# Fitting a helical minibinder to NusB

A tyrosine sits at the heart of this site on NusB, a bacterial transcription antitermination protein. Leucines, a valine and a phenylalanine form a hydrophobic patch around its ring, with polar and charged groups at the edges. Here a 93-residue minibinder is varied against that surface. Nothing was made or assayed, so every structure and binding effect is a computed prediction.

Target sequence: MSNNRSKARAAALQGLYQWQLTGQDVDTIDVGFIFQGTRGIDQAYFQELLQGVPQQQQALDECLGPFLDRPINEVDPVECTILRIGAFELLFRSDIPYRVVLNEAIELAKRFGAEHGHRYVNGILDKVARKVRAIEFQAQASRRRLQTQR

Starting binder: EKEKVLSIFENVTDDKEDLIERHEKLEKIAVKHLGKEDAKRVRKYVERLRKHATPARALLILNVLRDQVNVPNKKLSYEEKVAKAFRILIKNQ

Predicted starting complex, target first:
């Protein structure tokens, strides 16, 4: 039993954080540093995130922008990276349930982010999910009400 | 000089005290190549890491420093590359 995809997100965060800070081409990031001491990473998903987030940056930032309280380049760089990964999954990986996307983003923010950054990340991605996953979000809310009616 | 800088990145652990000590060694190197204002900001940045960073955040940032030091640059010494990497970090505060 393995959380290989969660490890792929953490590895992608490290590579994308470097990309975001330095502007270097993601193809030049030494993935060996990222994998040091880590086993069982879903490498295909890691590459999908590492390549896909920069390729889709404009779409991701347009998706996040309406819900931010400041320009995205003024958000803490780690939290900005987490938001972009989460937005990518919400927009382009509809096979991943939105609650999984949010939970994974929150765990990354707790682990790598600034103090209380996970609250900020959760607030933004919840609003994104309500917009881009509306049908799935409404079905989840109805299921909770039915569970609590007894 | 090269080996002295690069050895700071060897045998890295996930222990916060170990990670912060490496940041502090790199800080001492960087401030020798920075103006007064940037040196003050770097010292404050590293002190905030000691006070508030998780081990994972400290390691994440250390990996950025390692990557930037390993970028080839014929115009900069390894110590100057450490200082340049810290300038990148403090600009995003």
């Amino acid at each position: 039993m393995s959380n290989n995809r969660s490890k792929a997100r953490a590895a992608a965060l490290q590579g994308l954080y470097q990309w975001q800070l330095t502007g270097q081409d993601v193809d030049t990031i030494d993935v060996g540093f990222i994998f040091q001491g880590t086993r069982g990473i879903d490498q295909a998903y890691f590459q999908e995130l590492l390549q896909g987030v920069p390729q889709q940056q404009q779409a991701l930032d347009e998706c996040l922008g309406p819900f931010l309280d400041r320009p995205i380049n003024e958000v803490d760089p780690v939290e900005c990276t987490i938001l972009r990964i989460g937005a990518f999954e919400l927009l382009f990986r509809s096979d991943i349930p939105y609650r999984v996307v949010l939970n994974e983003a929150i765990e990354l923010a707790k682990r790598f982010g600034a103090e209380h950054g996970h609250r900020y990340v959760n607030g933004i991605l919840d609003k994104v999910a309500r917009k881009v996953r509306a049908i799935e979000f409404q079905a989840q809310a109805s299921r909770r009400r039915l569970q609590t009616q007894r | 000089e090269k080996e002295k800088v690069l050895s700071i990145f060897e045998n890295v652990t996930d222990d916060k005290e170990d990670l912060i000590e490496r940041h502090e060694k790199l800080e001492k190197i960087a401030v020798k190549h920075l103006g007064k204002e940037d040196a003050k900001r770097v010292r404050k940045y590293v002190e905030r890491l000691r006070k508030h960073a998780t081990p994972a955040r400290a390691l994440l940032i250390l990996n950025v420093l390692r990557d930037q030091v390993n970028v080839p640059n014929k115009k900069l010494s390894y110590e100057e590359k450490v200082a340049k990497a810290f300038r990148i970090l403090i600009k995003n505060q």

The binder meets that tyrosine, NusB's Tyr17, mainly through its fourth helix. All substitutions are in the binder. Each variant is built from and compared with the working design, the best one so far.

## The hydrophobic patch and its rim

Leu60→Phe changes a side chain nestled among target Leu13, Gln14, Tyr17, Val78 and Phe112. Predicted affinity falls sharply. The ring loses Val78, and binder Asn63 loses its hydrogen bond to Gln14, suggesting that shape matters here as well as hydrophobicity.

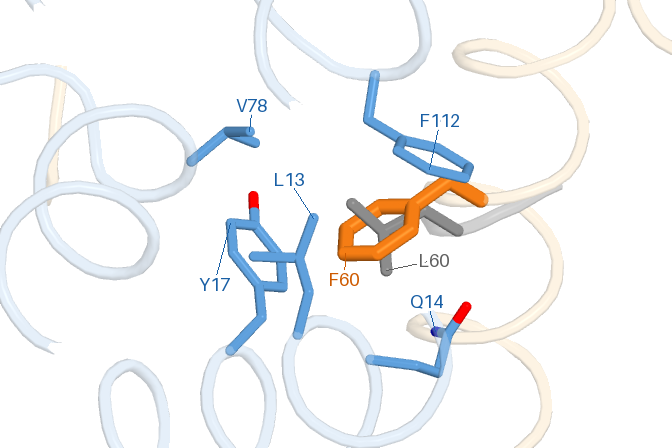
Leu60→Phe, with the old side chain gray, the new one orange, and target Leu13, Gln14, Tyr17, Val78 and Phe112 blue. Only one of the repeated predictions is pictured each time, with dashes for its possible hydrogen bonds; the description keeps to bonds found in a majority of the models.

Thr54→Asn, Ala56→Gly and Val64→Ile come together. Thr54, in a loop, hydrogen-bonds to the backbone of target Arg111; Ala56 touches target Arg111 and Phe112, and Val64 target Tyr17 and Leu21. The set is predicted to be deleterious. Asn54 bonds to NusB's Gly113 backbone instead, Gly56 makes little contact, and Ile64 trades Leu21 for target Gln18. Any of these could contribute.

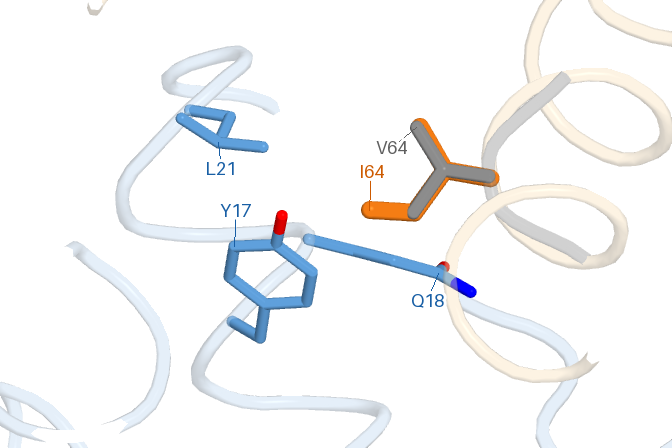
Val64→Ile beside target Tyr17, Gln18 and Leu21.

The next variant combines Arg57→Leu, Asn63→Pro and Asn92→Pro. Arg57 forms a salt bridge with target Asp76 and hydrogen-bonds to NusB's Phe112 backbone, Asn63 bonds to target Gln14, and Asn92 touches target Leu21. This is predicted to be severely damaging, and no reliable binding mode emerges. Two helical prolines and a lost charge pair are all plausible causes.

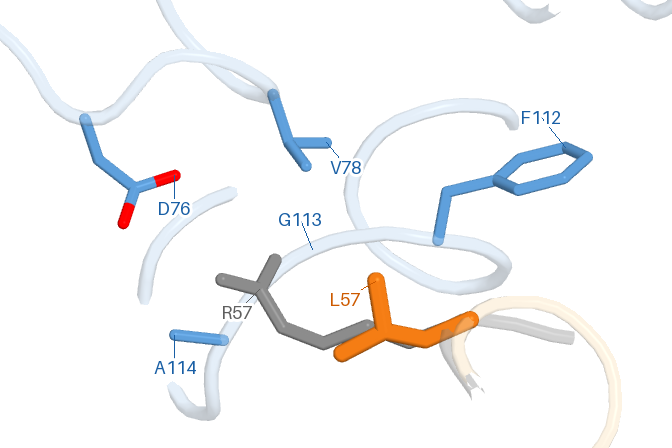
Arg57→Leu near target Asp76, Phe112 and Gly113.

Ala56→Leu, Ile61→Phe and Asn70→Gln alter, respectively, packing against target Arg111 and Phe112, packing against target Tyr17, and a faint contact with target Phe33. Predicted affinity falls. Leu56 keeps its partners, Phe61 adds target Val78, and Gln70 has no stable partner. Binder Asn63 loses its hydrogen bond, perhaps because the added bulk nudges the helix.

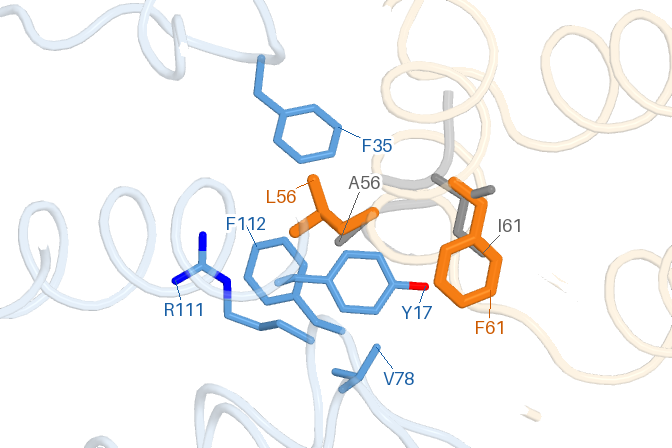
Ala56→Leu and Ile61→Phe with target Tyr17, Val78, Arg111 and Phe112.

Arg57→Ala shortens the partner of target Asp76, while Ile61→Tyr and Arg66→Trp change residues lying against target Tyr17 and Phe33. Together they are expected to reduce affinity greatly. Both aromatics keep those neighbors, but Ala57 retains only packing on target Phe112, making its lost polar bonds the leading suspect.

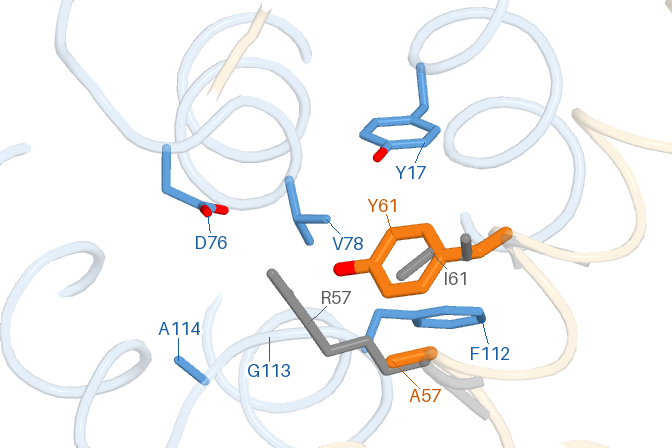
Arg57→Ala and Ile61→Tyr with target Tyr17, Asp76 and Phe112.

Ala56→Ile, Arg57→Phe and Arg66→Gly replace two residues beside target Phe112 and one against target Phe33. The trio is predicted to be strongly deleterious, and the binder cannot be placed with confidence. Crowding, loss of the salt bridge and a helix loosened by glycine might each play a part.

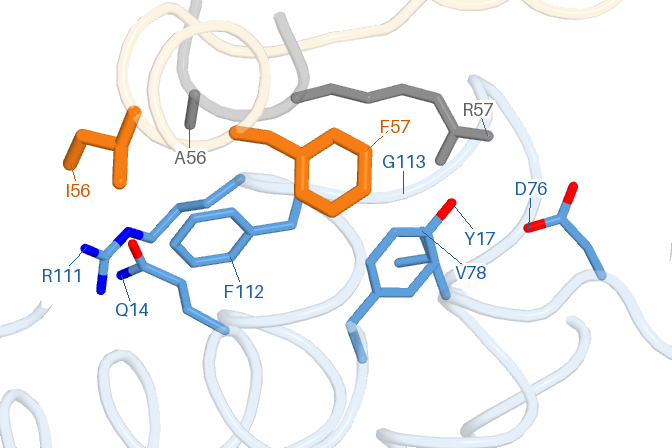
Arg57→Phe and Ala56→Ile near target Asp76, Arg111 and Phe112.

## An outlying loop and the face of the fourth helix

Gly35→Pro changes a loop residue that has no lasting contact with NusB. It is predicted to be neutral and is not kept. Binder Asn92 gains a hydrogen bond to the target's Leu21 backbone, but Pro35 stays off the interface, which probably explains the indifference.

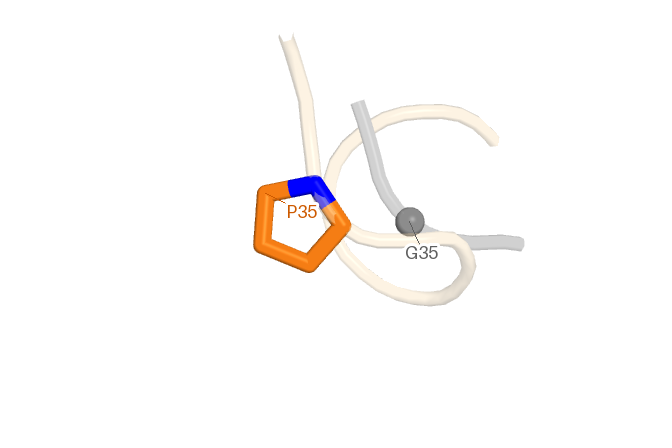
Gly35→Pro, with no target residue close enough to draw.

Ala56→Phe swaps the methyl group against target Arg111 and Phe112 for a bulky aromatic side chain. Predicted affinity drops steeply. Phe56 touches the same pair, while neighboring binder Arg57 loses contact with target Gly113. There appears to be too little room for a ring here.

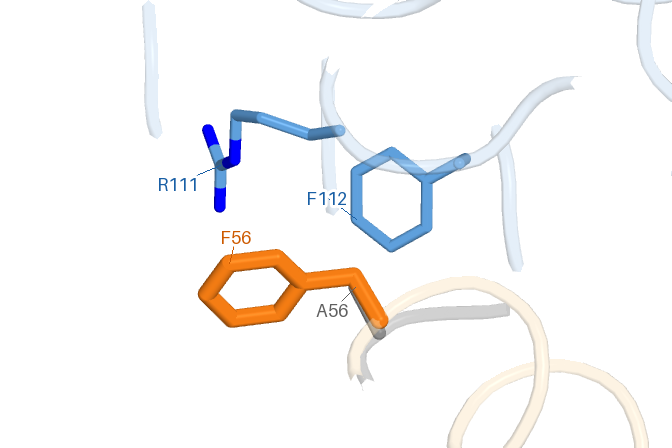
Ala56→Phe against target Arg111 and Phe112.

Leu60→Phe returns to the central patch, joined by Val64→Met at target Tyr17 and Leu21 and Arg66→Glu at target Phe33. The combination is predicted to be damaging. The binder shifts: Phe60 misses target Val78, Met64 keeps its partners, and Glu66 disengages. Binder His52 gains a hydrogen bond to target Glu115, apparently too little to offset losses that also include binder Ile61's packing and Asn63's bond.

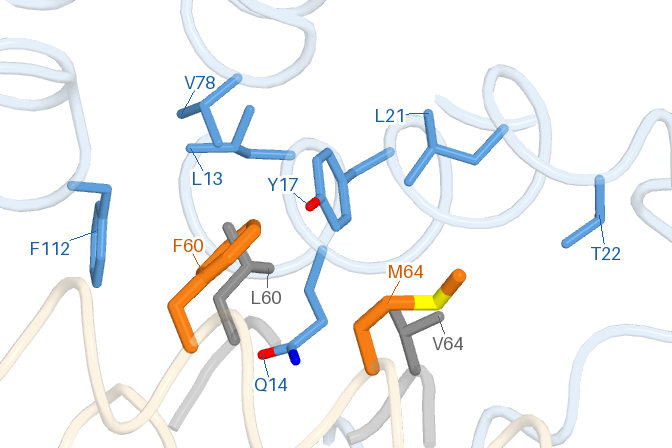
Leu60→Phe and Val64→Met with target Leu13, Tyr17, Leu21, Val78 and Phe112.

Ala56→Ser, Leu60→Ala and Val64→Ile alter the nonpolar stripe running from target Phe112 across Tyr17 to Leu21. A large fall in predicted affinity follows, with no dependable docked arrangement. Removing most of the central leucine is a likely cause, though it is not isolated here.

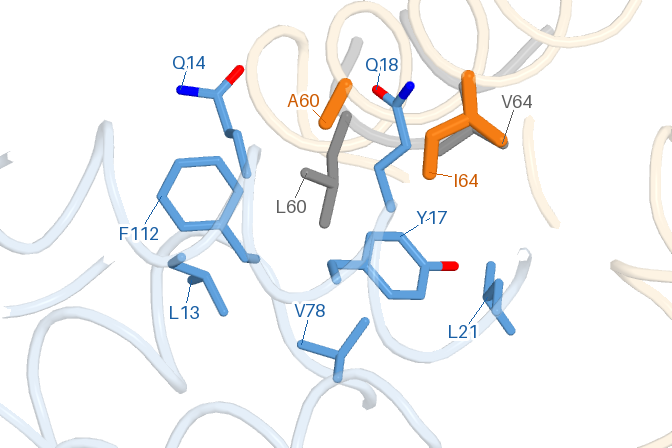
Leu60→Ala and Val64→Ile with target Leu13, Tyr17, Leu21 and Phe112.

Val64→Phe enlarges the residue lying on target Tyr17 and Leu21. It is predicted to be beneficial, and this variant becomes the working design. The ring keeps both partners and reaches target Thr22, while binder His52 bonds to target Glu115. Broader coverage seems to outweigh the loss of binder Ile61's packing and of hydrogen bonds from Asn63 and Gln68.

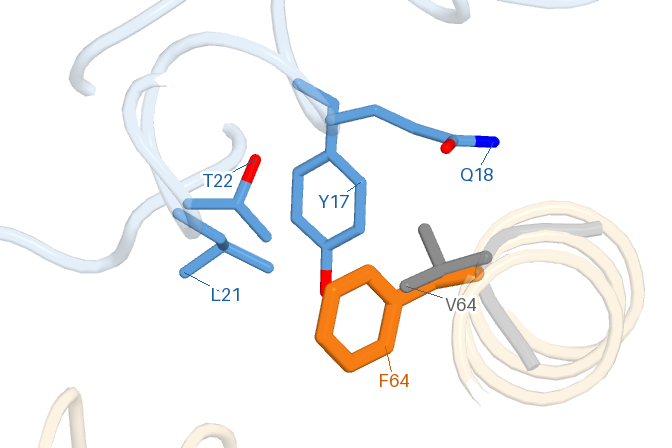
Val64→Phe beside target Tyr17, Gln18, Leu21 and Thr22.

## Around the target's Arg111, Phe112 and Asp76

Thr54→Ser and Ala56→Thr change the residues that bond to and lean on target Arg111, while Leu89→Tyr changes one grazing target Tyr17 and Leu21. The variant is expected to reduce affinity substantially. Ser54 and Thr56 preserve their contacts, and Tyr89 only brushes Tyr17. The contacts do not explain the loss, although branched threonine may fit poorly at helical position 56.

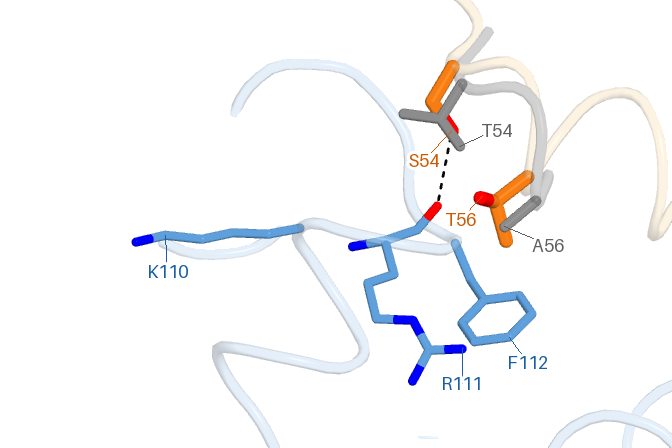
Ala56→Thr and Thr54→Ser with target Lys110, Arg111 and Phe112.

Among Glu17→Asp, Ala56→Gly and Val71→Gln, only the alanine starts with steady partners, target Arg111 and Phe112. Predicted affinity rises, and all three join Phe64 in the working design. Gly56 just skims that pair, and Gln71 lightly touches target Gln24 and Thr28. Binder Leu59 gains target Ile34, while Leu60 gains target Leu13 and exchanges packing on target Gln14 for a hydrogen bond from its own backbone. Glycine may let the helix settle differently, but it also appeared in an earlier unfavorable combination and cannot take the credit alone.

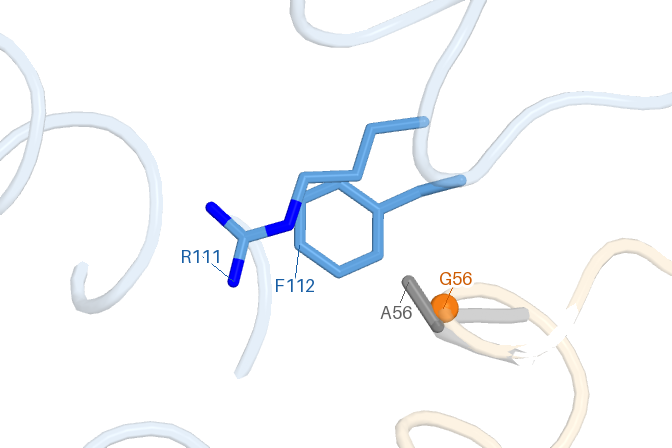
Ala56→Gly beside target Arg111 and Phe112.

Arg57→Glu, Leu59→Lys and Arg66→Ala come next. In the working design, the arginines pair with target Asp76 and Asp30, respectively, and Leu59 rests on target Phe33 and Ile34. The set is predicted to be deleterious. Both salt bridges vanish, and Lys59 merely grazes target Gln14, so poorer charge matching and lost packing could each matter.

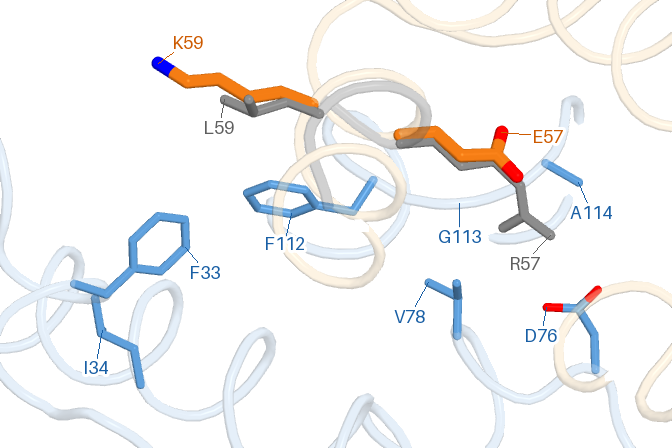
Arg57→Glu and Leu59→Lys with target Phe33, Ile34, Asp76 and Phe112.

Val12→Tyr, Arg57→Gly and Gln71→Asn affect a loop contact with target Phe33, the bridge to target Asp76, and light contacts with target Gln24 and Thr28. Predicted affinity falls a long way. Tyr12 moves to target Gly37, Asn71 loses touch, and Gly57 makes neither of arginine's polar bonds. Position 57 is again a plausible contributor.

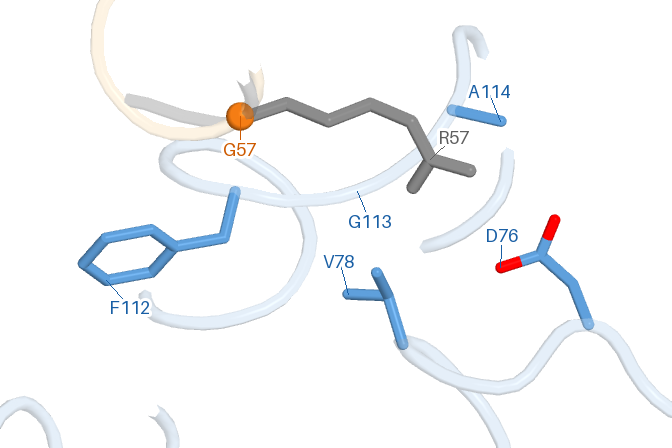
Arg57→Gly near target Asp76, Phe112, Gly113 and Ala114.

## On either side of the target's Tyr17

Leu60→Trp, Ile61→Val and Asp67→Leu form the next variant. Leu60 sits against target Leu13, Tyr17 and Phe112, Ile61 brushes that tyrosine, and Asp67 hydrogen-bonds to target Gln18, Gln24 and the Asp30 backbone. The result is predicted to be highly damaging. Trp60 stays in the patch, Val61 disengages, and Leu67 offers only packing on target Gln18 and Phe33. Binder Arg57 also loses packing, so crowding may compound the missing hydrogen bonds.

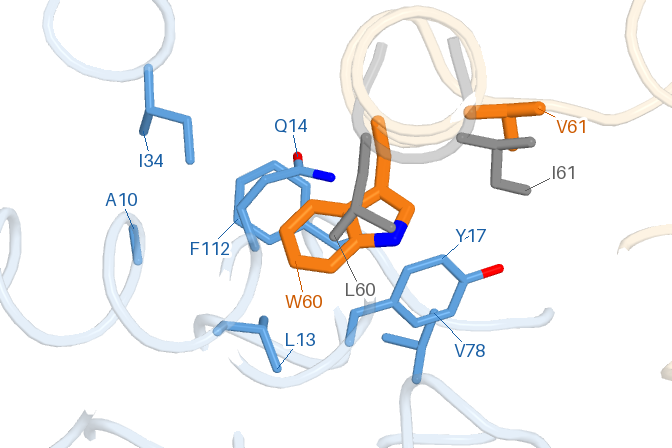
Leu60→Trp and Ile61→Val with target Leu13, Gln14, Tyr17 and Phe112.

Leu60→Asp changes only the residue held among target Leu13, Tyr17 and Phe112. It is expected to reduce affinity drastically, and no convincing complex is modelled. The likely reason is the cost of stripping water from a carboxylate among nonpolar neighbors.

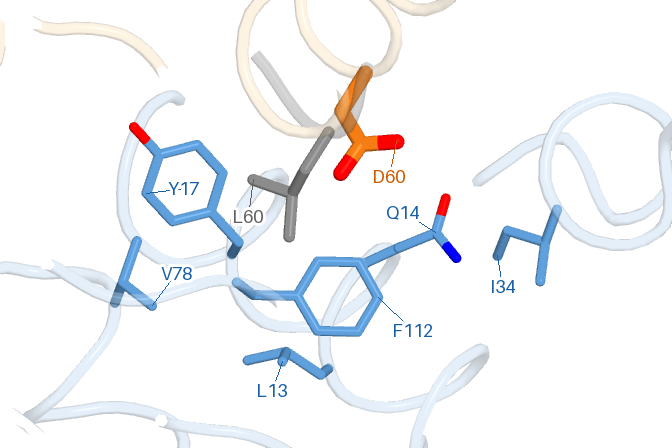
Leu60→Asp among target Leu13, Tyr17, Val78 and Phe112.

Leu89→Met alters a fifth-helix residue in slight contact with target Tyr17 and Leu21. Predicted affinity falls. Met89 skims only Leu21, and elsewhere binder Arg66 loses its salt bridge and Leu59 its contact with target Ile34. The local contacts explain little; the leucine may help position the fourth helix.

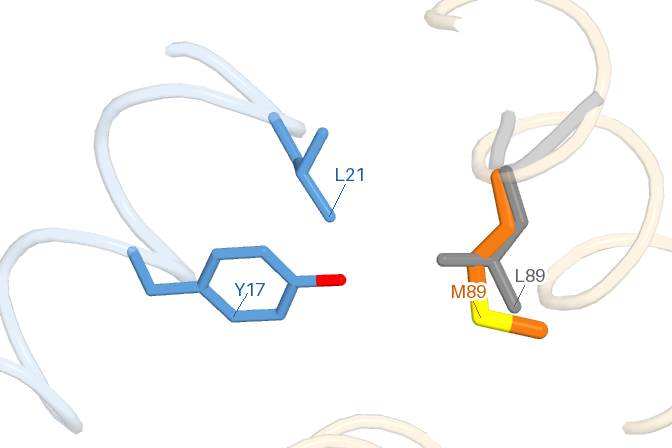
Leu89→Met near target Tyr17 and Leu21.

## The whole interface

The best design carries Glu17→Asp, Ala56→Gly, Val64→Phe and Val71→Gln. Together they are predicted to be strongly advantageous over the start, and the interface is modelled with confidence.

Final binder: EKEKVLSIFENVTDDKDDLIERHEKLEKIAVKHLGKEDAKRVRKYVERLRKHATPGRALLILNFLRDQVNQPNKKLSYEEKVAKAFRILIKNQ

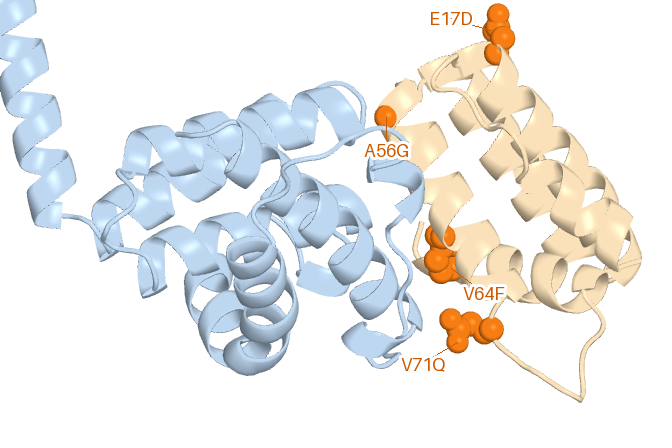
The final complex, with NusB pale blue, the binder pale orange, and side chains that differ from the start as orange spheres.

The predictions favor a helix that presents leucine at position 60 to NusB's Leu13, Tyr17 and Phe112, and phenylalanine at 64 across its Tyr17, Gln18, Leu21 and Thr22. Phe64 is the only improvement isolated by a single substitution. Binder Val12 and Leu59 add packing on target Phe33, and Ile88 and Asn92 on target Leu21, with leucine preferred to methionine at nearby position 89.

Around that core, the favored design pairs Arg57 with target Asp76 and Arg66 with target Asp30, while Asn63, Asp67 and Gln68 hydrogen-bond to NusB's glutamines. Every variant lacking Arg57 fares worse, though each also carries other substitutions.

The predictions also favor keeping position 56 as small as alanine or glycine. They argue against a ring there, an aromatic or acidic residue at 60, and, on less direct evidence, prolines in the contacting helices or removal of the rim's polar partners.